Mutating a minibinder against a Thermodesulfovibrio nucleotidyltransferase domain protein

The target was a nucleotidyltransferase domain protein from Thermodesulfovibrio.

Target sequence: MKGCKIDIQSVKNYLLEKNEKKLAIKTKERDEILSMIRRLSKLWEKYGVERVYLYGSMVEFSFNKYSDIDIAVEPDLDFENLLKLYSEINRYSKREVDIRLLSELPFREKIRKEGILVYERKHSCIFSGMPTMLILIEKNLKLLLKKH

Starting binder sequence: QRFSKEYIDTLIKILRRMLRRVNNPEVREEGRREIDEYEEMLDEAEDDDDPRFNRFYRSLYRIYRRIVEAERRADQ

The two are predicted to dock like this:
Amino acid sequence: MKGCKIDIQSVKNYLLEKNEKKLAIKTKERDEILSMIRRLSKLWEKYGVERVYLYGSMVEFSFNKYSDIDIAVEPDLDFENLLKLYSEINRYSKREVDIRLLSELPFREKIRKEGILVYERKHSCIFSGMPTMLILIEKNLKLLLKKH
Amino acid sequence: QRFSKEYIDTLIKILRRMLRRVNNPEVREEGRREIDEYEEMLDEAEDDDDPRFNRFYRSLYRIYRRIVEAERRADQ
């Protein structure tokens, strides 16, 4: 039995390729969710939302077909408008969208550091969004180029 | 200001989702019972413009604030 190392290596290669395919499928699904959030720019502007962060299972790739889309928004909205936004956004999405005010979450700094800033309103001053756009672009490039 | 039946129903949906994530079982169960009571009263209302809805909103908003504070305390 001289093939033991070859059998072990073949199993490792198979598992690596299988994991890469699973990640690619989830990445495509998450990209569709990111695109949906970005396309709602008129809705974000209507309610005065300037930033939308994705967090939770969609960032960590631990989501399944039943997982909610967890977003946190800035600045704080008047509560009546938060309820209206919640109702309107859930008419557009197949998945449930859970909207929170970023300031009210105890883990808000983790969201700022590790979440995905999906939407940021552009102002006449071009410089206000530049570092955030760079971080988003860099994160997306890393995900696209990453091989596991 | 008058609140619609749909508006109160949306608030109830939000509260139920927030409660499912609360780690403290006493807060979660007490909140669930309170919300169930308001939802039953909401279902009894036939019109979209019920004077009780202002009281429902204020009570449900207090539940919202309690959940936010419970989340904050659990993180400490």
């Amino acid at each position: 039995m001289k093939g033991c190392k070859i059998d072990i290596q073949s199993v490792k290669n198979y598992l690596l390729e299988k994991n890469e395919k699973k990640l690619a499928i989830k990445t495509k699904e998450r990209d569709e969710i990111l695109s949906m959030i970005r396309r709602l720019s008129k809705l974000w502007e209507k309610y005065g939302v300037e930033r939308v962060y994705l967090y939770g299972s969609m960032v960590e790739f631990s989501f399944n077909k039943y997982s909610d889309i967890d977003i946190a928004v800035e600045p704080d909205l008047d509560f009546e408008n938060l309820l209206k936004l919640y109702s309107e956004i859930n008419r557009y999405s197949k998945r449930e969208v859970d909207i929170r005010l970023l300031s009210e979450l105890p883990f808000r700094e983790k969201i700022r550091k590790e979440g995905i800033l999906v939407y940021e309103r552009k102002h006449s001053c071009i410089f206000s969004g530049m570092p955030t756009m760079l971080i988003l672009i860099e994160k997306n490039l890393k995900l696209l180029l990453k091989k596991h | 200001q008058r609140f619609s039946k749909e508006y109160i129903d949306t608030l109830i949906k939000i509260l139920r989702r927030m409660l499912r994530r609360v780690n403290n079982p006493e807060v979660r169960e007490e909140g669930r019972r309170e919300i169930d009571e308001y939802e039953e009263m909401l279902d009894e209302a036939e019109d979209d413009d019920d004077p009780r809805f202002n009281r429902f909103y204020r009570s449900l908003y207090r539940i919202y604030r309690r959940i936010v504070e419970a989340e904050r305390r659990a993180d400490q």

Every structure and every verdict on binding here came from computer prediction, not measurement.

The first design carried R17Y and Y57W. In the binder's first helix, Arg17 had formed salt bridges with target Asp68 and Glu96 and a hydrogen bond with target Tyr86. In its third helix, Tyr57 had rested against target Phe79. Adding these mutations was predicted to make binding far weaker, and they were dropped. No reliable pose emerged, but losing the positive charge beside an acidic patch was a plausible cost.

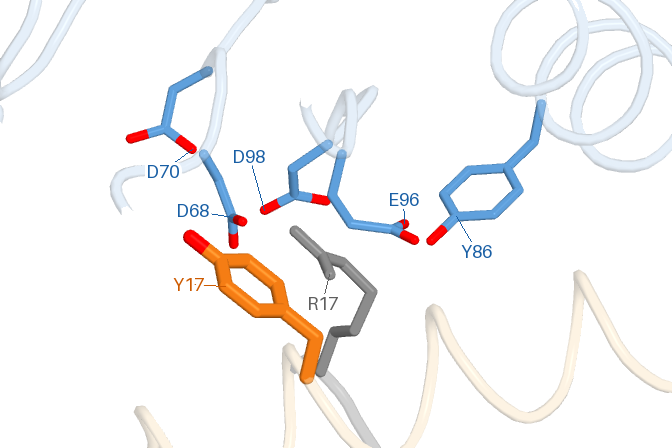
R17Y near target Asp68, Tyr86 and Glu96, with the old side chain gray, the new one orange and target residues blue. Only one of the repeated predictions is pictured each time, with dashes for its possible hydrogen bonds; a bond that most other predictions lack is treated as absent in the text.

Next came E6A and E71R, replacing glutamates that had paired with target Arg91 and Arg100, respectively. This variant seemed, by prediction, to bind far less strongly than the starting design. Ala6 made no lasting contact, while Arg71 reached target Asp98 but lay near the like-charged Arg100. Binder Arg17 also lost its bond to target Tyr86, and binder Arg21 its bridge to target Asp70. Poorer charge matching probably contributed.

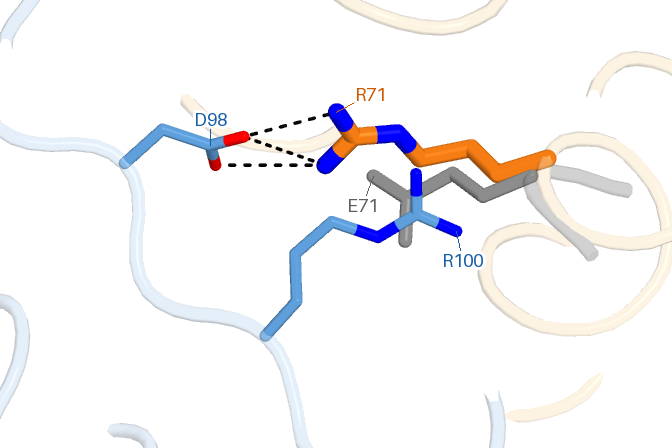
E71R beside target Asp98 and Arg100.

R17K and R72W changed the arginine bridging target Asp68 and Glu96 and a third-helix arginine that had only grazed target Pro106. In this variant, the computed association was stronger than in the starting design. Lys17 kept both salt bridges, though not the bond to target Tyr86. Trp72 lay across target Glu104, Leu105, Pro106 and Arg108 and hydrogen-bonded to the Glu104 backbone. Its broad ring likely helped by covering little-used surface. With both mutations, this became the best design so far.

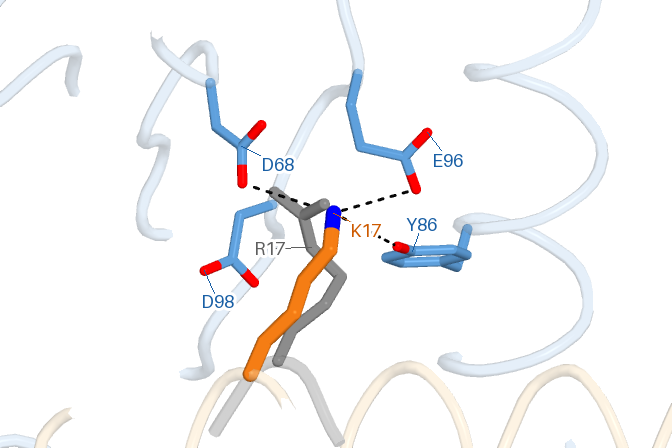
R17K beside target Asp68, Tyr86 and Glu96.

M18Y and W72L replaced that tryptophan and a first-helix methionine that had leaned on target Arg100. In models of the complex, the variant bound far less favorably than the best design so far. Its placement was uncertain, but leucine offered neither the ring's breadth nor its hydrogen bond donor, and tyrosine may have fitted less easily than flexible methionine.

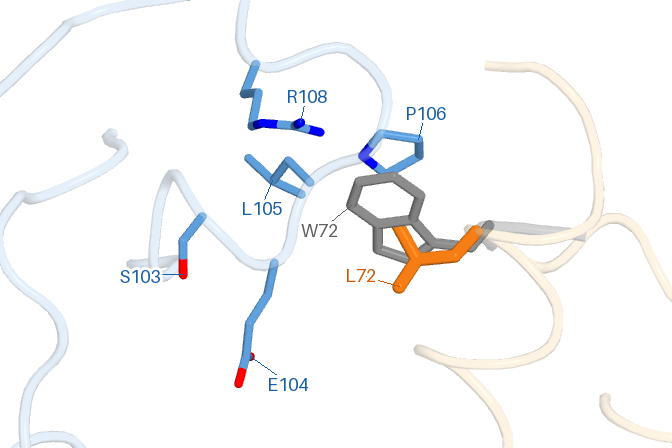
W72L against target residues Ser103 to Pro106 and Arg108.

Y57L and E71M altered the tyrosine on target Phe79 and the third-helix glutamate that had bridged target Arg100 and touched Pro106. Adding them was expected to weaken binding greatly relative to the best design so far. The new contacts could not be established, though neutral methionine could not have kept the salt bridge, a likely penalty.

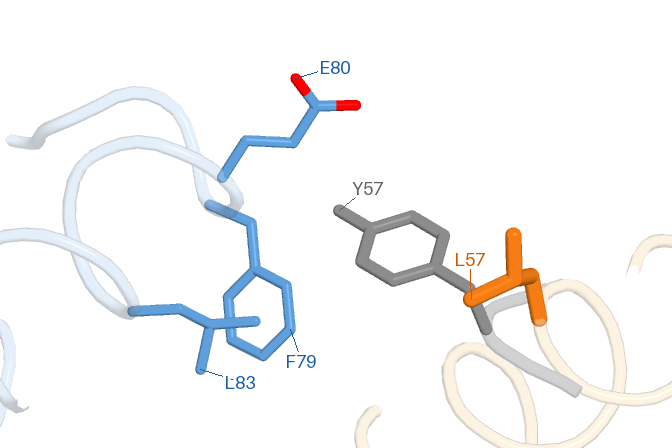
Y57L near target Phe79, Glu80 and Leu83.

F3N and D75V lay near opposite ends of the binder chain, where loop residue Phe3 had touched target Glu80 and Asp75 had touched target Pro106. The modelled variant seemed to bind about as strongly as the best design so far and was not kept. Asn3 found no steady partner, while Val75 still met the proline. Neither original side chain appeared essential.

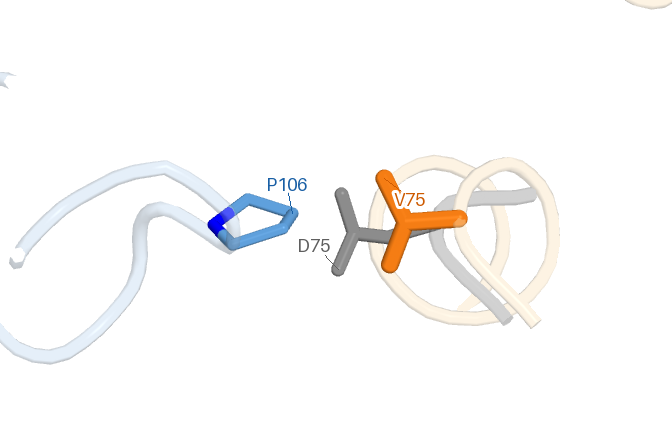
D75V beside target Pro106.

K13E and V68A involved light contacts: binder Lys13 had brushed target Glu96, and binder Val68 had brushed target Arg100 and Glu104. Here the predicted hold on the target was far weaker than in the best design so far. No dependable pose resulted, and the old contacts explained little. Repulsion between the new glutamate and target Glu96 was one possibility.

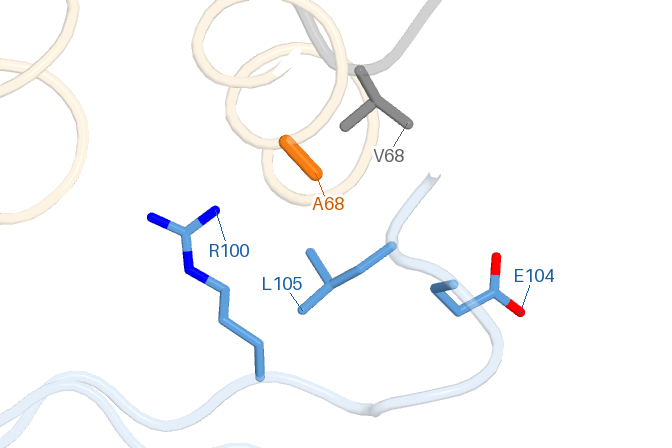
V68A near target Arg100, Glu104 and Leu105.

F3L changed the loop residue on target Glu80, and Y64F a third-helix tyrosine that had lain against target Phe79 and hydrogen-bonded to target Glu104. In the calculations, this variant bound far less favorably than the best design so far. It could not be placed with confidence. The missing hydroxyl was a reasonable suspect, since Phe3 had seemed replaceable earlier.

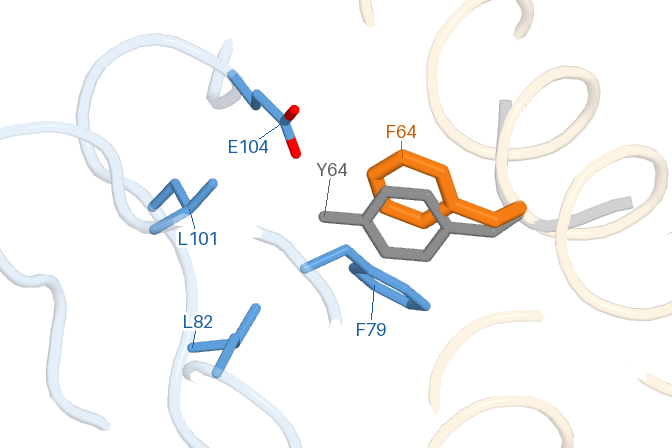
Y64F among target Phe79, Leu82, Leu101 and Glu104.

R21K and Y64K put lysines in place of the first-helix arginine bridging target Asp70 and Asp98 and the tyrosine spanning target Phe79 and Glu104. Adding them was predicted to make binding weaker than in the best design so far. Lys21 kept both bridges, Lys64 touched target Phe79 and paired with Glu104, and binder Tyr7 regained a bond to the target Glu80 backbone. However, binder Arg65 lost its own bridge to target Glu104, so the design may have given up a ring merely to exchange one ion pair for another.

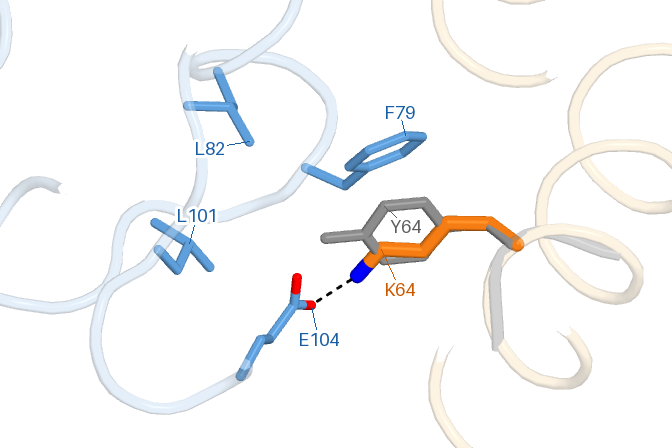
Y64K with target Phe79, Leu82, Leu101 and Glu104.

M18F and E71R both changed neighbors of target Arg100, which the methionine had touched and the glutamate had paired with. The variant seemed, in prediction, to bind far less strongly than the best design so far. Its geometry was unresolved, but turning an attractive charge into a repulsive one probably hurt.

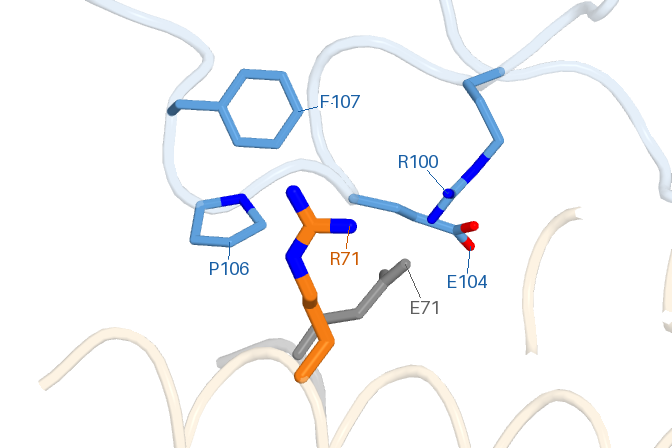
E71R near target Arg100, Glu104 and Pro106.

K17R restored arginine where lysine had bridged target Asp68 and Glu96, and V68I enlarged the valine skimming target Arg100 and Glu104. In this variant, computed binding was about as strong as in the best design so far, which stayed unchanged. Arg17 touched both acids but bridged only Asp68, and binder Ile68 settled against target Glu104. Either positive residue seemed workable at position 17, hinting that Trp72 had driven the earlier gain.

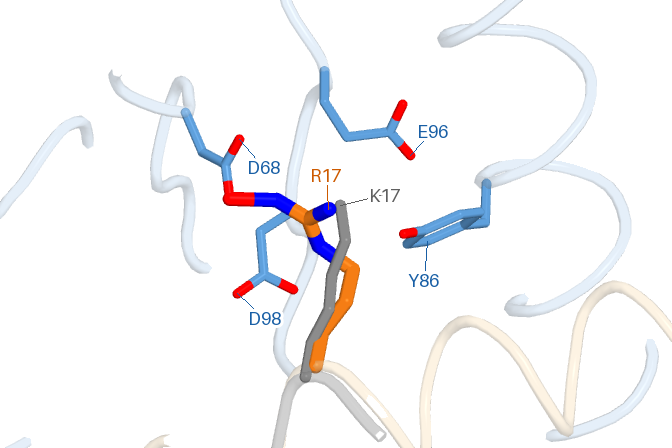
K17R beside target Asp68, Tyr86 and Glu96.

E71Y and W72F replaced the glutamate paired with target Arg100 and the tryptophan covering the stretch around target Pro106. When modelled with the target, the variant bound far less favorably than the best design so far. No trustworthy structure emerged, but the new rings could supply neither the salt bridge nor tryptophan's hydrogen bond, and either loss may have mattered.

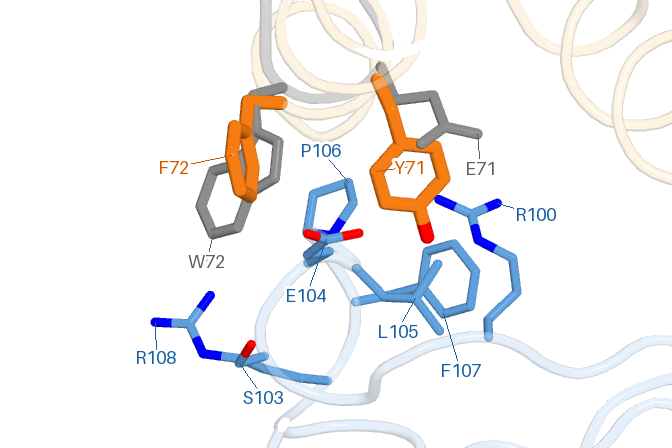
E71Y and W72F near target Arg100 and residues Ser103 to Arg108.

Y57F removed the hydroxyl from the ring on target Phe79, and E71K reversed the charge facing target Arg100. Adding the pair to the best design so far was expected to make binding much weaker. The pose was uncertain, although lysine was likely as unwelcome beside that target arginine as another arginine had appeared.

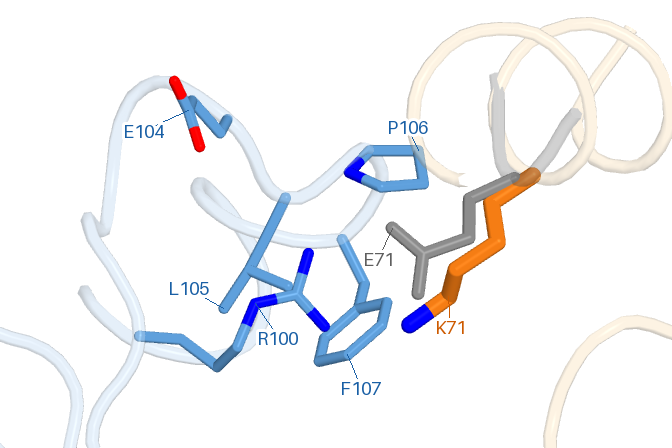
E71K near target Arg100, Glu104 and Pro106.

Y7R and L11A sat a turn apart in the first helix. Binder Tyr7 had by then been resting on target Lys84, and binder Leu11 on target Phe79 and Leu83. The modelled variant seemed to bind more strongly than the best design so far, and both mutations were carried forward. Arg7 formed a salt bridge with target Glu80 while lying along Leu83 and Lys84, and Ala11 kept leucine's partners. Elsewhere, binder Thr10 gained contact with target Leu83, and binder Arg21 and Tyr57 gained hydrogen bonds to target Tyr55 and the Glu80 backbone, respectively. The new ion pair, a closer fit allowed by alanine, or both may have been responsible.

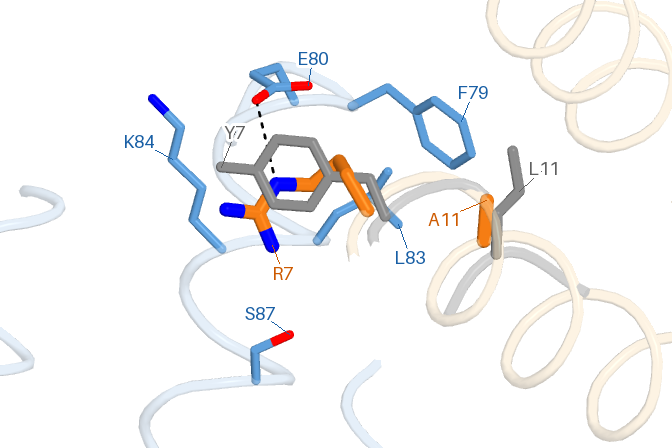
Y7R and L11A against target Phe79, Glu80, Leu83 and Lys84.

Y64F and E71D followed. Binder Tyr64 had touched target Phe79 and Leu82 and hydrogen-bonded to Glu104, while binder Glu71 had bridged target Arg100. In this variant, the predicted association was far weaker than in the best design so far. Without a reliable pose the cause stayed open, but the hydroxyl was gone again, and aspartate may have been too short despite its charge.

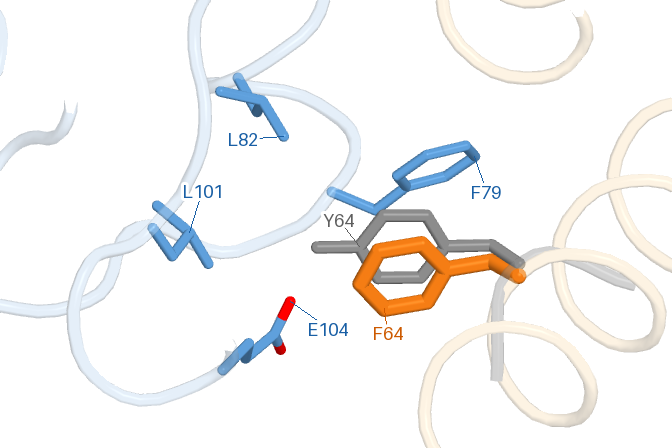
Y64F near target Phe79, Leu82 and Glu104.

F3S and E6D shrank the loop residue on target Glu80 and the first-helix glutamate bridging target Arg91. In models of the complex, this variant bound far less favorably than the best design so far. Its contacts could not be assigned. Because asparagine had been tolerated at position 3, reduced reach at position 6 seemed the likelier cause.

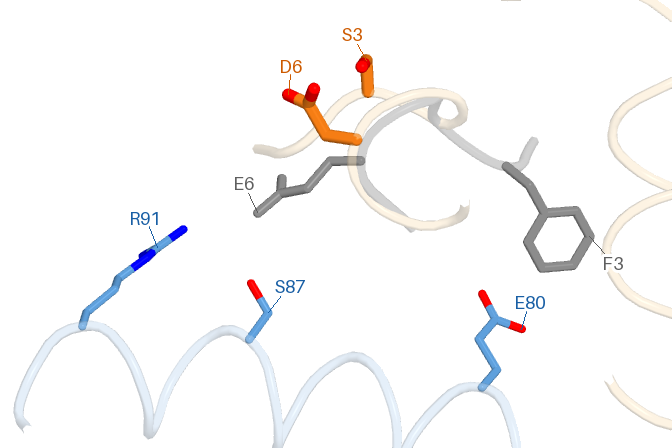
F3S and E6D near target Glu80, Ser87 and Arg91.

R7H replaced the arginine paired with target Glu80, and T10V a threonine that had touched target Leu83 and Tyr86 and hydrogen-bonded to Ser87. Adding them to the best design so far was predicted to make little difference, and they were not kept. His7 only grazed target Leu83 and Lys84, Val10 retained threonine's packing, and binder Glu6 picked up a bond to target Ser87. That bond and valine's greasier surface may have offset the lost polar contacts.

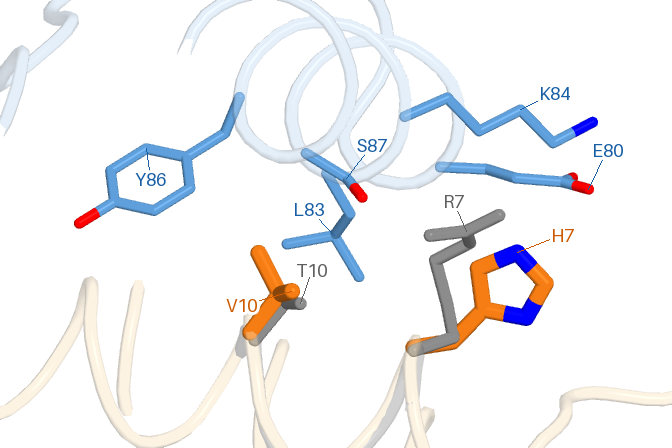
R7H and T10V near target Glu80, Leu83, Lys84, Tyr86 and Ser87.

The best design overall carried Y7R, L11A, K17 from the R17K mutation, and R72W. It had a confidently modelled interface and was predicted to bind far better than the start.

Final binder sequence: QRFSKERIDTAIKILRKMLRRVNNPEVREEGRREIDEYEEMLDEAEDDDDPRFNRFYRSLYRIYRRIVEAEWRADQ

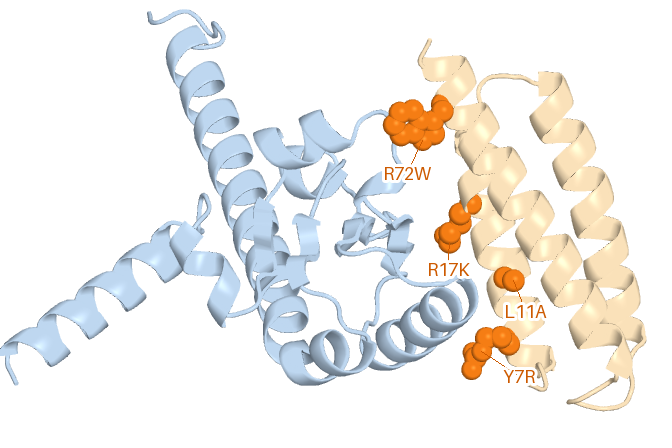
The final complex, with the target pale blue, the binder pale orange and the mutated side chains as orange spheres.

The predictions favored a binder whose first and third helices matched the target's charges: arginine at 7 for target Glu80, lysine or arginine at 17 for target Asp68 and Glu96, arginine at 21 for target Asp70 and Asp98, arginine at 65 for target Glu104, and glutamates at 6 and 71 for target Arg91 and Arg100. They also favored tryptophan at 72 over the target's Pro106 region, and binder Tyr57, Tyr64 and a small Ala11 around the hydrophobic patch at target Phe79. Binder positions 10 and 75 accepted valine. Designs fared worse whenever they replaced Glu6, Tyr57, Tyr64, Glu71, Trp72 or Met18, so the predictions argued against changing these, particularly to a positive charge at 71. Since mutations always came in pairs, each single-position preference remained an inference.